# Tuning a minibinder against the chaperone DnaJ

The target is DnaJ from Alphaproteobacteria, a molecular chaperone that works with Hsp70 in protein folding. The sequence used here may be a single domain, and the site is a largely helical surface that mixes nonpolar and charged side chains.

Target sequence: MHPQIRQWKLAIERFYATPDPDYREMARMVAEIAATDLDETLRQAAAQVLPILRRAALTSADRRTRVMALRRLGIIGDALHMLAMPLFGRRGLAPKAPTQEDQYRQLLGLPLGRRLATTEIHQAFKHAAKTAHPDGGGNGPAFHELAAARDALIRHH

Starting minibinder, 71 residues: SRGRRLIDEILDLGNRLSASAAKTVRKIPMAIYKGDAEQFRRRKERLARLDSSEDARRIIRLAEELRRLFQ

Folding the sequences together gives this model.
Amino acid sequence: MHPQIRQWKLAIERFYATPDPDYREMARMVAEIAATDLDETLRQAAAQVLPILRRAALTSADRRTRVMALRRLGIIGDALHMLAMPLFGRRGLAPKAPTQEDQYRQLLGLPLGRRLATTEIHQAFKHAAKTAHPDGGGNGPAFHELAAARDALIRHH
Amino acid sequence: SRGRRLIDEILDLGNRLSASAAKTVRKIPMAIYKGDAEQFRRRKERLARLDSSEDARRIIRLAEELRRLFQ
Repeated sequence: MHPQIRQWKLAIERFYATPDPDYREMARMVAEIAATDLDETLRQAAAQVLPILRRAALTSADRRTRVMALRRLGIIGDALHMLAMPLFGRRGLAPKAPTQEDQYRQLLGLPLGRRLATTEIHQAFKHAAKTAHPDGGGNGPAFHELAAARDALIRHH
Repeated sequence: SRGRRLIDEILDLGNRLSASAAKTVRKIPMAIYKGDAEQFRRRKERLARLDSSEDARRIIRLAEELRRLFQ
């Protein structure tokens, strides 16, 4: 199972289990799902659900709006549940081998399953560079590897 | 959720069937999720050819209910 699918699935489960859940935080997560490259159907479903979640996050939101938001979010939860299911004798959405882009993202500590803003890439580089050594003698990746990863991701985003 | 309970029941019933029928059943939820009506029809027909039991008929009824939730 792709780790991002599991994380989103668990977050929705926690949301339903919470007596006064944070609709604003859930709307941010569903926006991440709407930006995913993992699955076009999931992206489209999340984009359709996002407006009702944002309305439910407003302090003026009534109970009917929140009930509708919960019903629509349930569709995302069910979709994630389906995407997480193993397929007998076949790889369903089993993780494929990391692409070169996936390796660059991992090196910088960036999420794998969504689009990146250029500013995110720069901030991730700055953070990772704090622990890097110019000559490759520090903990973790060498500075030149981090810089190459940043440059490669910038060319494609 | 109702959709998750339907998915789990479909798969649980499918696991009672032969390996070939169970394999077919496991593909039904994804066909519904993707909106692939032709694949959904093919999977139902194959299941009916492989198994005539009440469990197989119940799987088909639950799958139709699941599909309606996603419409």

At the outset, the binder's first, second and fourth helices gather around target residues D78, H81 and M82. Every complex described here is a computed model, and every outcome is a prediction rather than a measurement. Each round makes one or more substitutions in the current lead, the best design so far, and is judged against it.

## Round 1: F70Y

Binder F70, in helix 4, rests against target D78 and M82. Would F70Y likely compromise the binder's hold on the target?

Result: Unlikely; the hold is predicted to tighten, and this variant becomes the current lead. The binder shifts, and Y70 lies against target G74, I75 and D78, with a hydrogen bond to D78 and a backbone hydrogen bond with R72. Binder Y33 gains contacts with target Q48 and I75, while binder S1 and R4 lose hydrogen bonds to D78. The added hydroxyl plausibly anchors the ring beside the acidic D78, though the wider rearrangement may contribute.

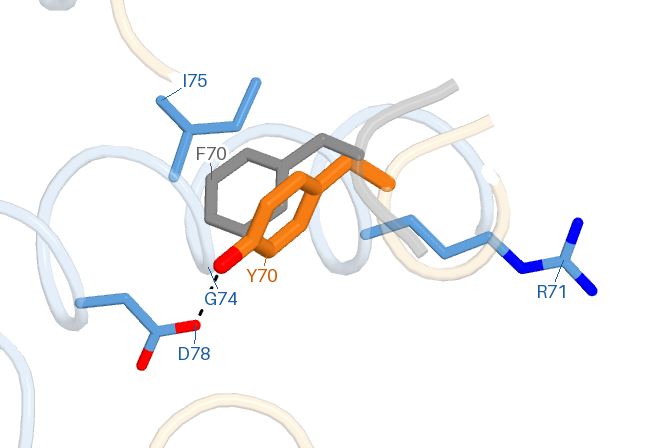
F70Y, with the old side chain in gray, the new one in orange, and target R71, G74, I75 and D78 in blue. The close-ups each come from a single predicted structure, whose polar contacts are dashed; the text goes by what most predictions agree on, which may be fewer bonds.

## Round 2: R4Y

Binder R4, in helix 1, forms a salt bridge with target E13, leans on H81 and sits near the like-charged K9. True or false: R4Y would boost predicted affinity.

Result: False; predicted affinity drops sharply, and the binder can no longer be placed reliably. Tyrosine cannot form the salt bridge, which may be part of the reason.

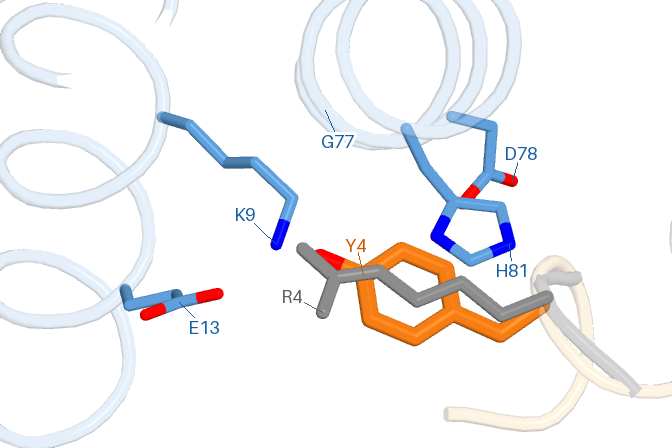
R4Y beside target K9, E13, D78 and H81.

## Round 3: R4K+Y33K

Binder R4 pairs with target E13, while Y33, in helix 2, nestles among target T41, I75, D78, A79 and M82 and has a backbone hydrogen bond with Q48. Does R4K+Y33K strengthen or weaken the modelled complex?

Result: It weakens the modelled complex greatly, leaving no dependable arrangement. Lysine keeps the charge at position 4 but shortens the reach, and at 33 it brings charge into a largely nonpolar patch. Either change could be responsible.

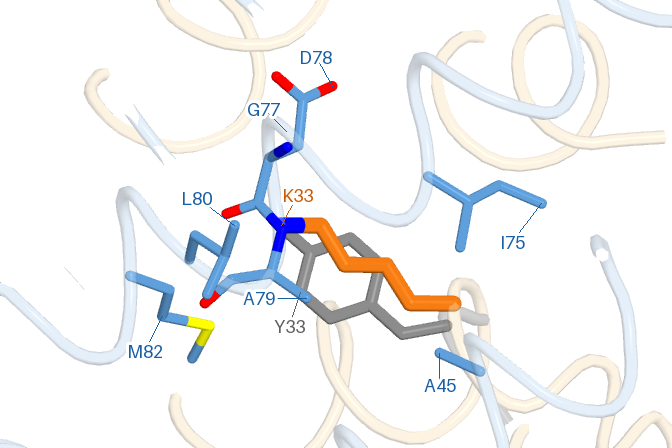
Y33K among target I75, D78, A79 and M82.

## Round 4: R4I

Consider R4I, which puts a short, branched side chain where the binder's arginine meets target E13 and H81. Does it raise, lower or preserve predicted binding?

Result: It lowers predicted binding steeply, and no clear pose emerges. With both an aromatic and an aliphatic replacement faring badly, this position seems to need more than nonpolar bulk against target H81.

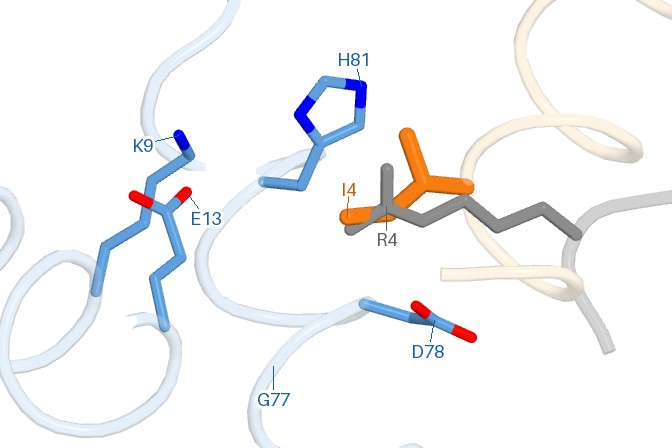
R4I with target K9, E13, D78 and H81.

## Round 5: R4K+Y33H

Lysine again replaces the binder arginine facing target E13, and histidine replaces the tyrosine lying against target I75, A79 and M82. What's the verdict on R4K+Y33H?

Result: Unfavourable, with far weaker predicted binding and an uncertain placement. A smaller, more polar ring may cover the patch poorly. However, R4K is shared with round 3 and could account for both losses.

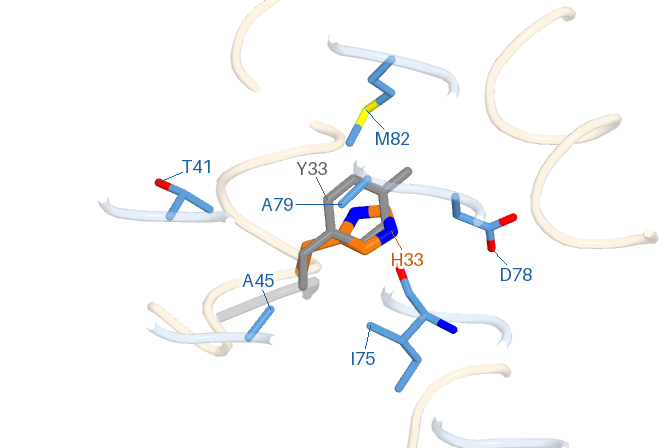
Y33H among target T41, I75, A79 and M82.

## Round 6: D8P

Binder D8, in helix 1, makes a hydrogen bond to target H81. Would D8P likely compromise the hold?

Result: Yes, the predicted hold suffers severely, and the model settles on no trustworthy complex. Proline removes the hydrogen-bonding side chain and lacks the backbone NH a helix relies on, so the damage may extend to the shape of helix 1.

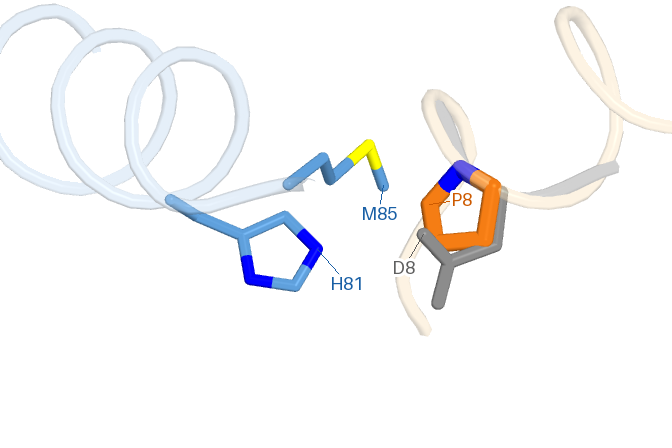
D8P near target H81 and M85.

## Round 7: Y70M

Binder Y70 covers target G74 and I75 and has hydrogen bonds with D78 and R72. True or false: Y70M would improve the expected affinity.

Result: False; expected affinity falls a long way, with no well-defined interface. Methionine is nonpolar and flexible, and probably cannot stand in for a flat ring tipped with a hydrogen-bond donor.

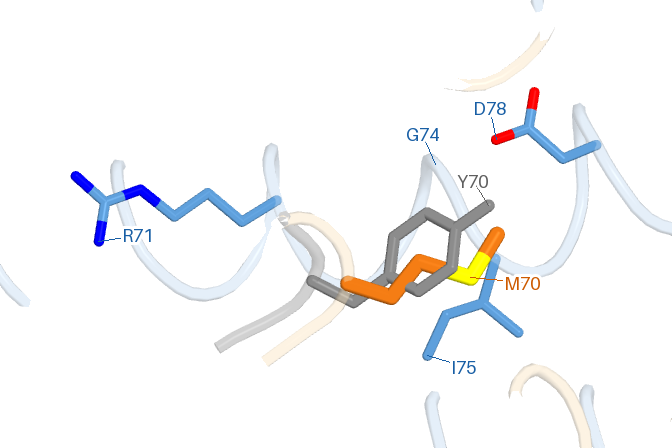
Y70M beside target R71, G74, I75 and D78.

## Round 8: M30H+I32V

In binder helix 2, M30 rests on target T41, and I32 just grazes target Q48. Does M30H+I32V strengthen or weaken the computed complex?

Result: It weakens the computed complex drastically, and the binder's position becomes unclear. Histidine may fit poorly where a pliable methionine sits, and valine may support the helix less well, but their effects cannot be separated.

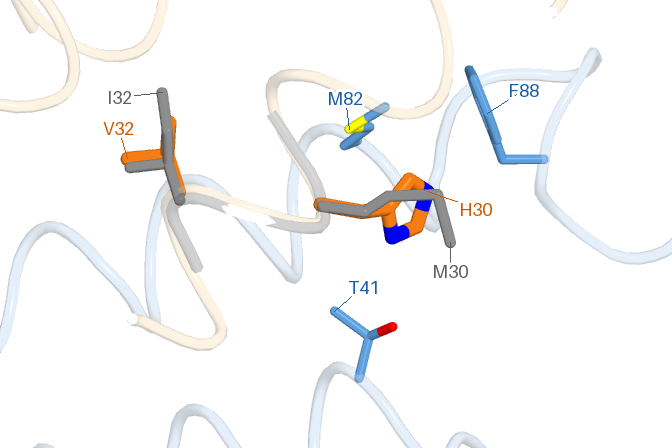
M30H+I32V with target T41, M82 and F88.

## Round 9: I7V+K34E

Consider I7V+K34E. Binder I7, in helix 1, touches target D78, and K34, in helix 2, lies against target T41 and Q44. Does the pair raise, lower or preserve predicted binding?

Result: It raises predicted binding, and both substitutions join F70Y in the current lead. E34 keeps the same neighbours and adds a hydrogen bond to target T41, whose hydroxyl is a natural partner for a carboxylate. V7 has no consistent target contact here, and binder R4 loses its salt bridge with target E13. The new bond may explain the gain, but neither substitution is tested alone.

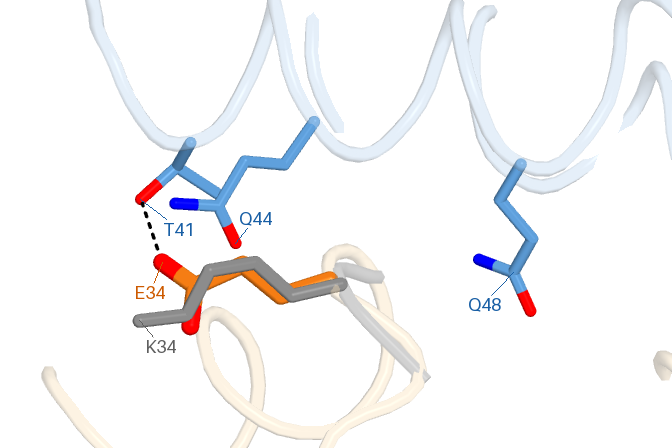
K34E beside target T41, Q44 and Q48.

## Round 10: Y70N

In the new lead, binder Y70 still lies across target G74 and I75 and bonds to D78. What's the verdict on Y70N?

Result: Strongly unfavourable for predicted binding, with no reliable pose. Asparagine can donate a hydrogen bond, but is probably too short to reproduce tyrosine's reach and packing.

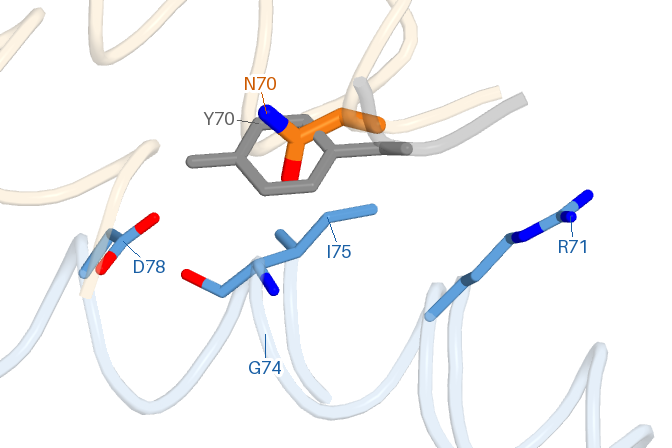
Y70N with target R71, G74, I75 and D78.

## Round 11: S18K

Binder S18 sits in a loop and makes no lasting contact with the target. Would S18K likely compromise the hold?

Result: Yes, the hold is predicted to loosen. K18 finds no steady partner either, and the loss comes even though binder R4 regains its salt bridge with target E13. The contacts do not explain this outcome.

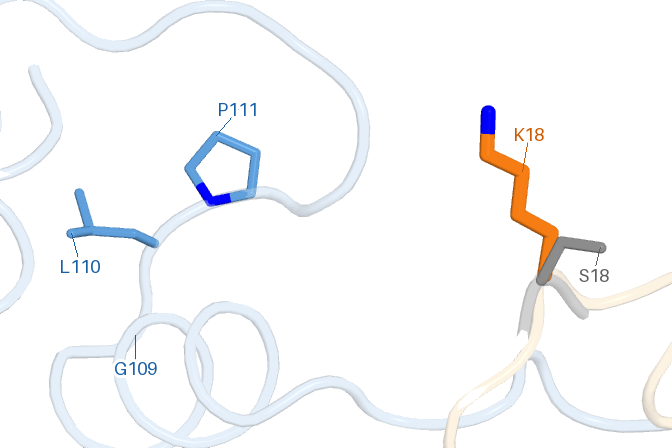
S18K with target G109, L110 and P111.

## Round 12: Y70F

Y70F keeps the binder's ring against target G74 and I75 an option, but removes the hydroxyl from the residue that bonds to D78. True or false: it would boost computed affinity.

Result: False; computed affinity plunges, and the binder has no convincing placement. Since only the hydroxyl differs, this reversal of round 1 points to that group as a key part of the anchor.

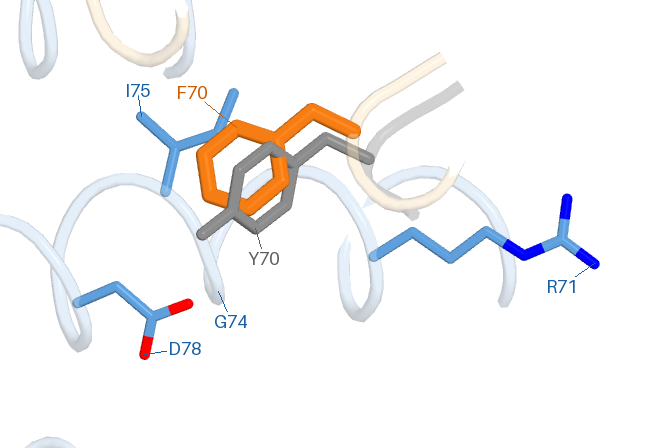
Y70F beside target R71, G74, I75 and D78.

## Round 13: N15Y

Binder N15, in helix 1, has no regular partner on the target. Does N15Y strengthen or weaken the modelled complex?

Result: Neither; predicted binding stays about the same, and the lead keeps N15. Y15 does meet target F88, but this aromatic contact outside the main site apparently adds little.

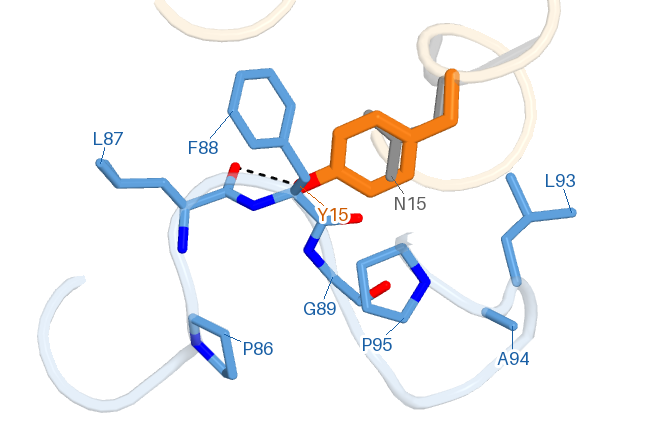
N15Y near target P86, L87, F88 and G89.

## Round 14: Y70H

Consider Y70H, which offers a different polar ring where binder Y70 meets target G74, I75 and D78. Does it raise, lower or preserve expected binding?

Result: It lowers expected binding greatly, and the interface is left unresolved. Histidine is aromatic and can donate a hydrogen bond, so the loss suggests that ring size and donor position matter too.

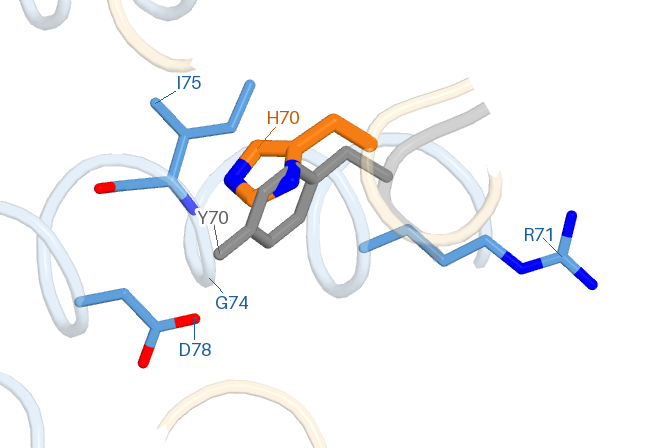
Y70H with target R71, G74, I75 and D78.

## Round 15: S18M

Binder S18, the loop serine with no stable target contact, now becomes a long, nonpolar residue. What's the verdict on S18M?

Result: Unfavourable, with much weaker predicted binding and no credible pose. Again the contacts offer no explanation. Lysine and methionine are both long, so the loop may depend on a small residue for its shape.

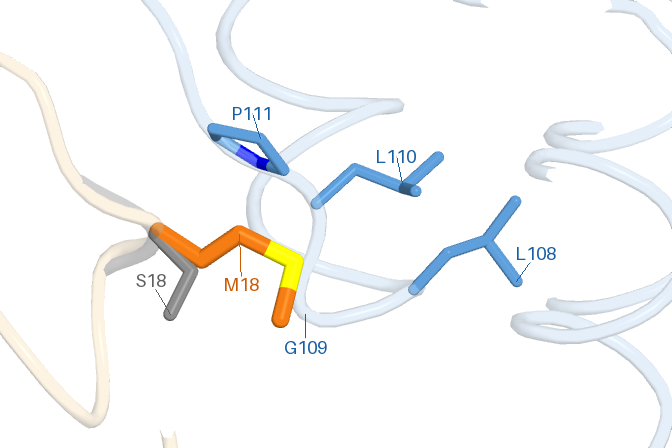
S18M with target L108, G109, L110 and P111.

## Round 16: Y33F

Binder Y33 sits among target T41, I75, D78, A79 and M82, with a backbone hydrogen bond to Q48. Would Y33F likely compromise the hold?

Result: Unlikely; the modelled hold tightens, and Y33F is carried into the current lead. F33 keeps the same packing partners without the bond to Q48, and binder R4 recovers its salt bridge with target E13. A plain ring may suit this largely nonpolar patch because it avoids the cost of stripping water from a hydroxyl.

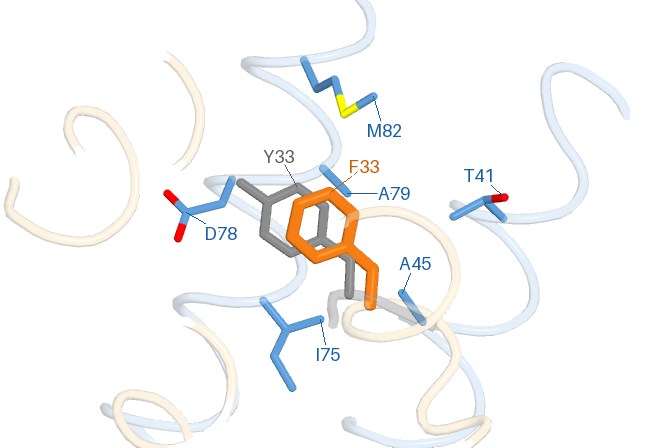
Y33F among target T41, I75, D78, A79 and M82.

## Round 17: Y70S

Binder Y70 continues to cover target G74 and I75, with hydrogen bonds to D78 and R72. True or false: Y70S, which keeps a hydroxyl on a smaller side chain, would boost predicted affinity.

Result: False; predicted affinity goes far down, and the model cannot seat the binder with any certainty. A hydroxyl alone seems insufficient without the ring that carries it outward and covers the target helix.

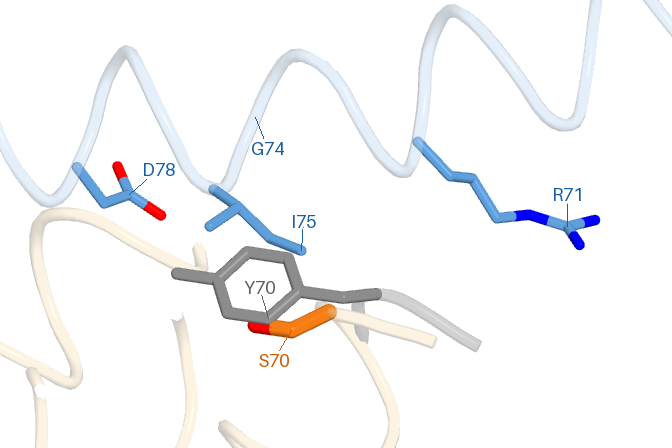
Y70S beside target R71, G74, I75 and D78.

## Round 18: R26L

Binder R26, in helix 2, only brushes target M82. Does R26L strengthen or weaken the computed complex?

Result: Neither; computed binding is about level, and the lead keeps R26. L26 lightly touches target M82 and L87, and binder M30 gains a contact with M82. Position 26 is probably too peripheral for the added nonpolar surface to count.

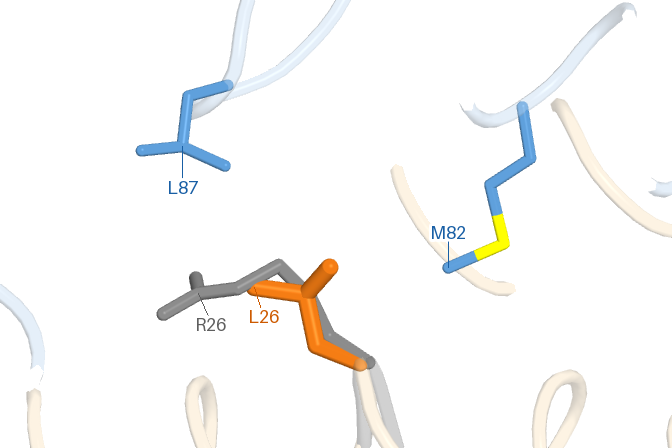
R26L near target M82 and L87.

## Round 19: R26K+Y70F

Consider R26K+Y70F. Binder R26 skims target M82, while Y70 rests on target G74 and I75 and bonds with D78 and R72. Does this pair raise, lower or preserve predicted binding?

Result: It lowers predicted binding sharply, with no secure placement. Y70F is the likelier cause, since it produces a large loss by itself in round 12, though a contribution from R26K cannot be excluded.

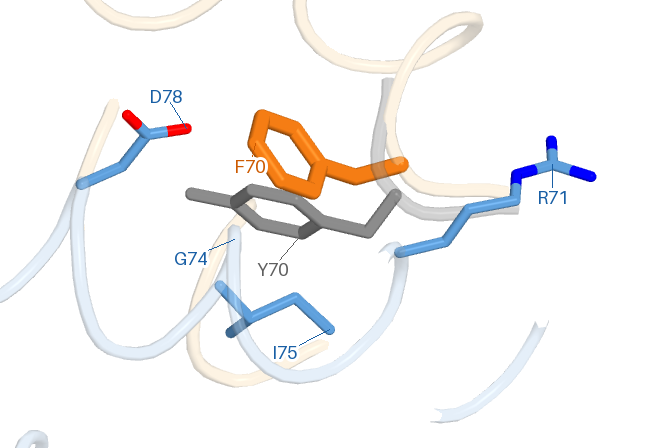
Y70F with target R71, G74, I75 and D78.

## The final design

The best design is the lead from round 16, I7V+Y33F+K34E+F70Y. It is predicted to bind far better than the starting design, and its interface is modelled with confidence.

Final sequence: SRGRRLVDEILDLGNRLSASAAKTVRKIPMAIFEGDAEQFRRRKERLARLDSSEDARRIIRLAEELRRLYQ

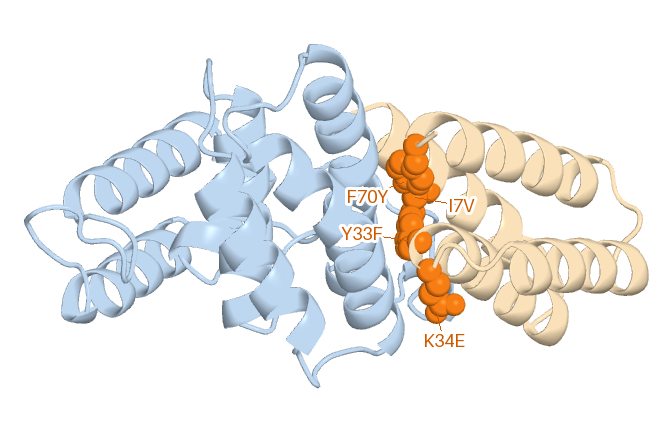
The whole final complex, with the target in pale blue, the binder in pale orange and the side chains that differ from the start as orange spheres.

## What this target wants from a binder

The predictions favor two aromatic anchors with different chemistry. Binder position 70 calls for tyrosine, whose ring covers target G74 and I75 and which hydrogen-bonds to D78. Position 33 does best with phenylalanine, set among target T41, I75, D78, A79 and M82. The same hydroxyl thus appears to help at one anchor and hinder at the other.

Around these, the favored design places nonpolar V7, L11 and P29 against target M82, with L11 also reaching target M85 and binder M30 resting on target T41. Polar residues complete the interface: binder R4 meets target E13, D78 and H81, binder D8 bonds to H81, and binder Q71 makes a backbone hydrogen bond with target R71. Arginine is the best residue tried at position 4, although its salt bridge alone does not track the outcomes. Binder E34 bonds to target T41, but its benefit is seen only together with V7.

The predictions argue against replacing binder Y70 or R4, putting proline at position 8, or placing a long side chain at loop position 18. Lysine or histidine at 33 and histidine at 30 are also suspect, though each is tested only in a pair. Extra nonpolar contacts at the rim, from binder positions 15 and 26, bring no clear predicted gain.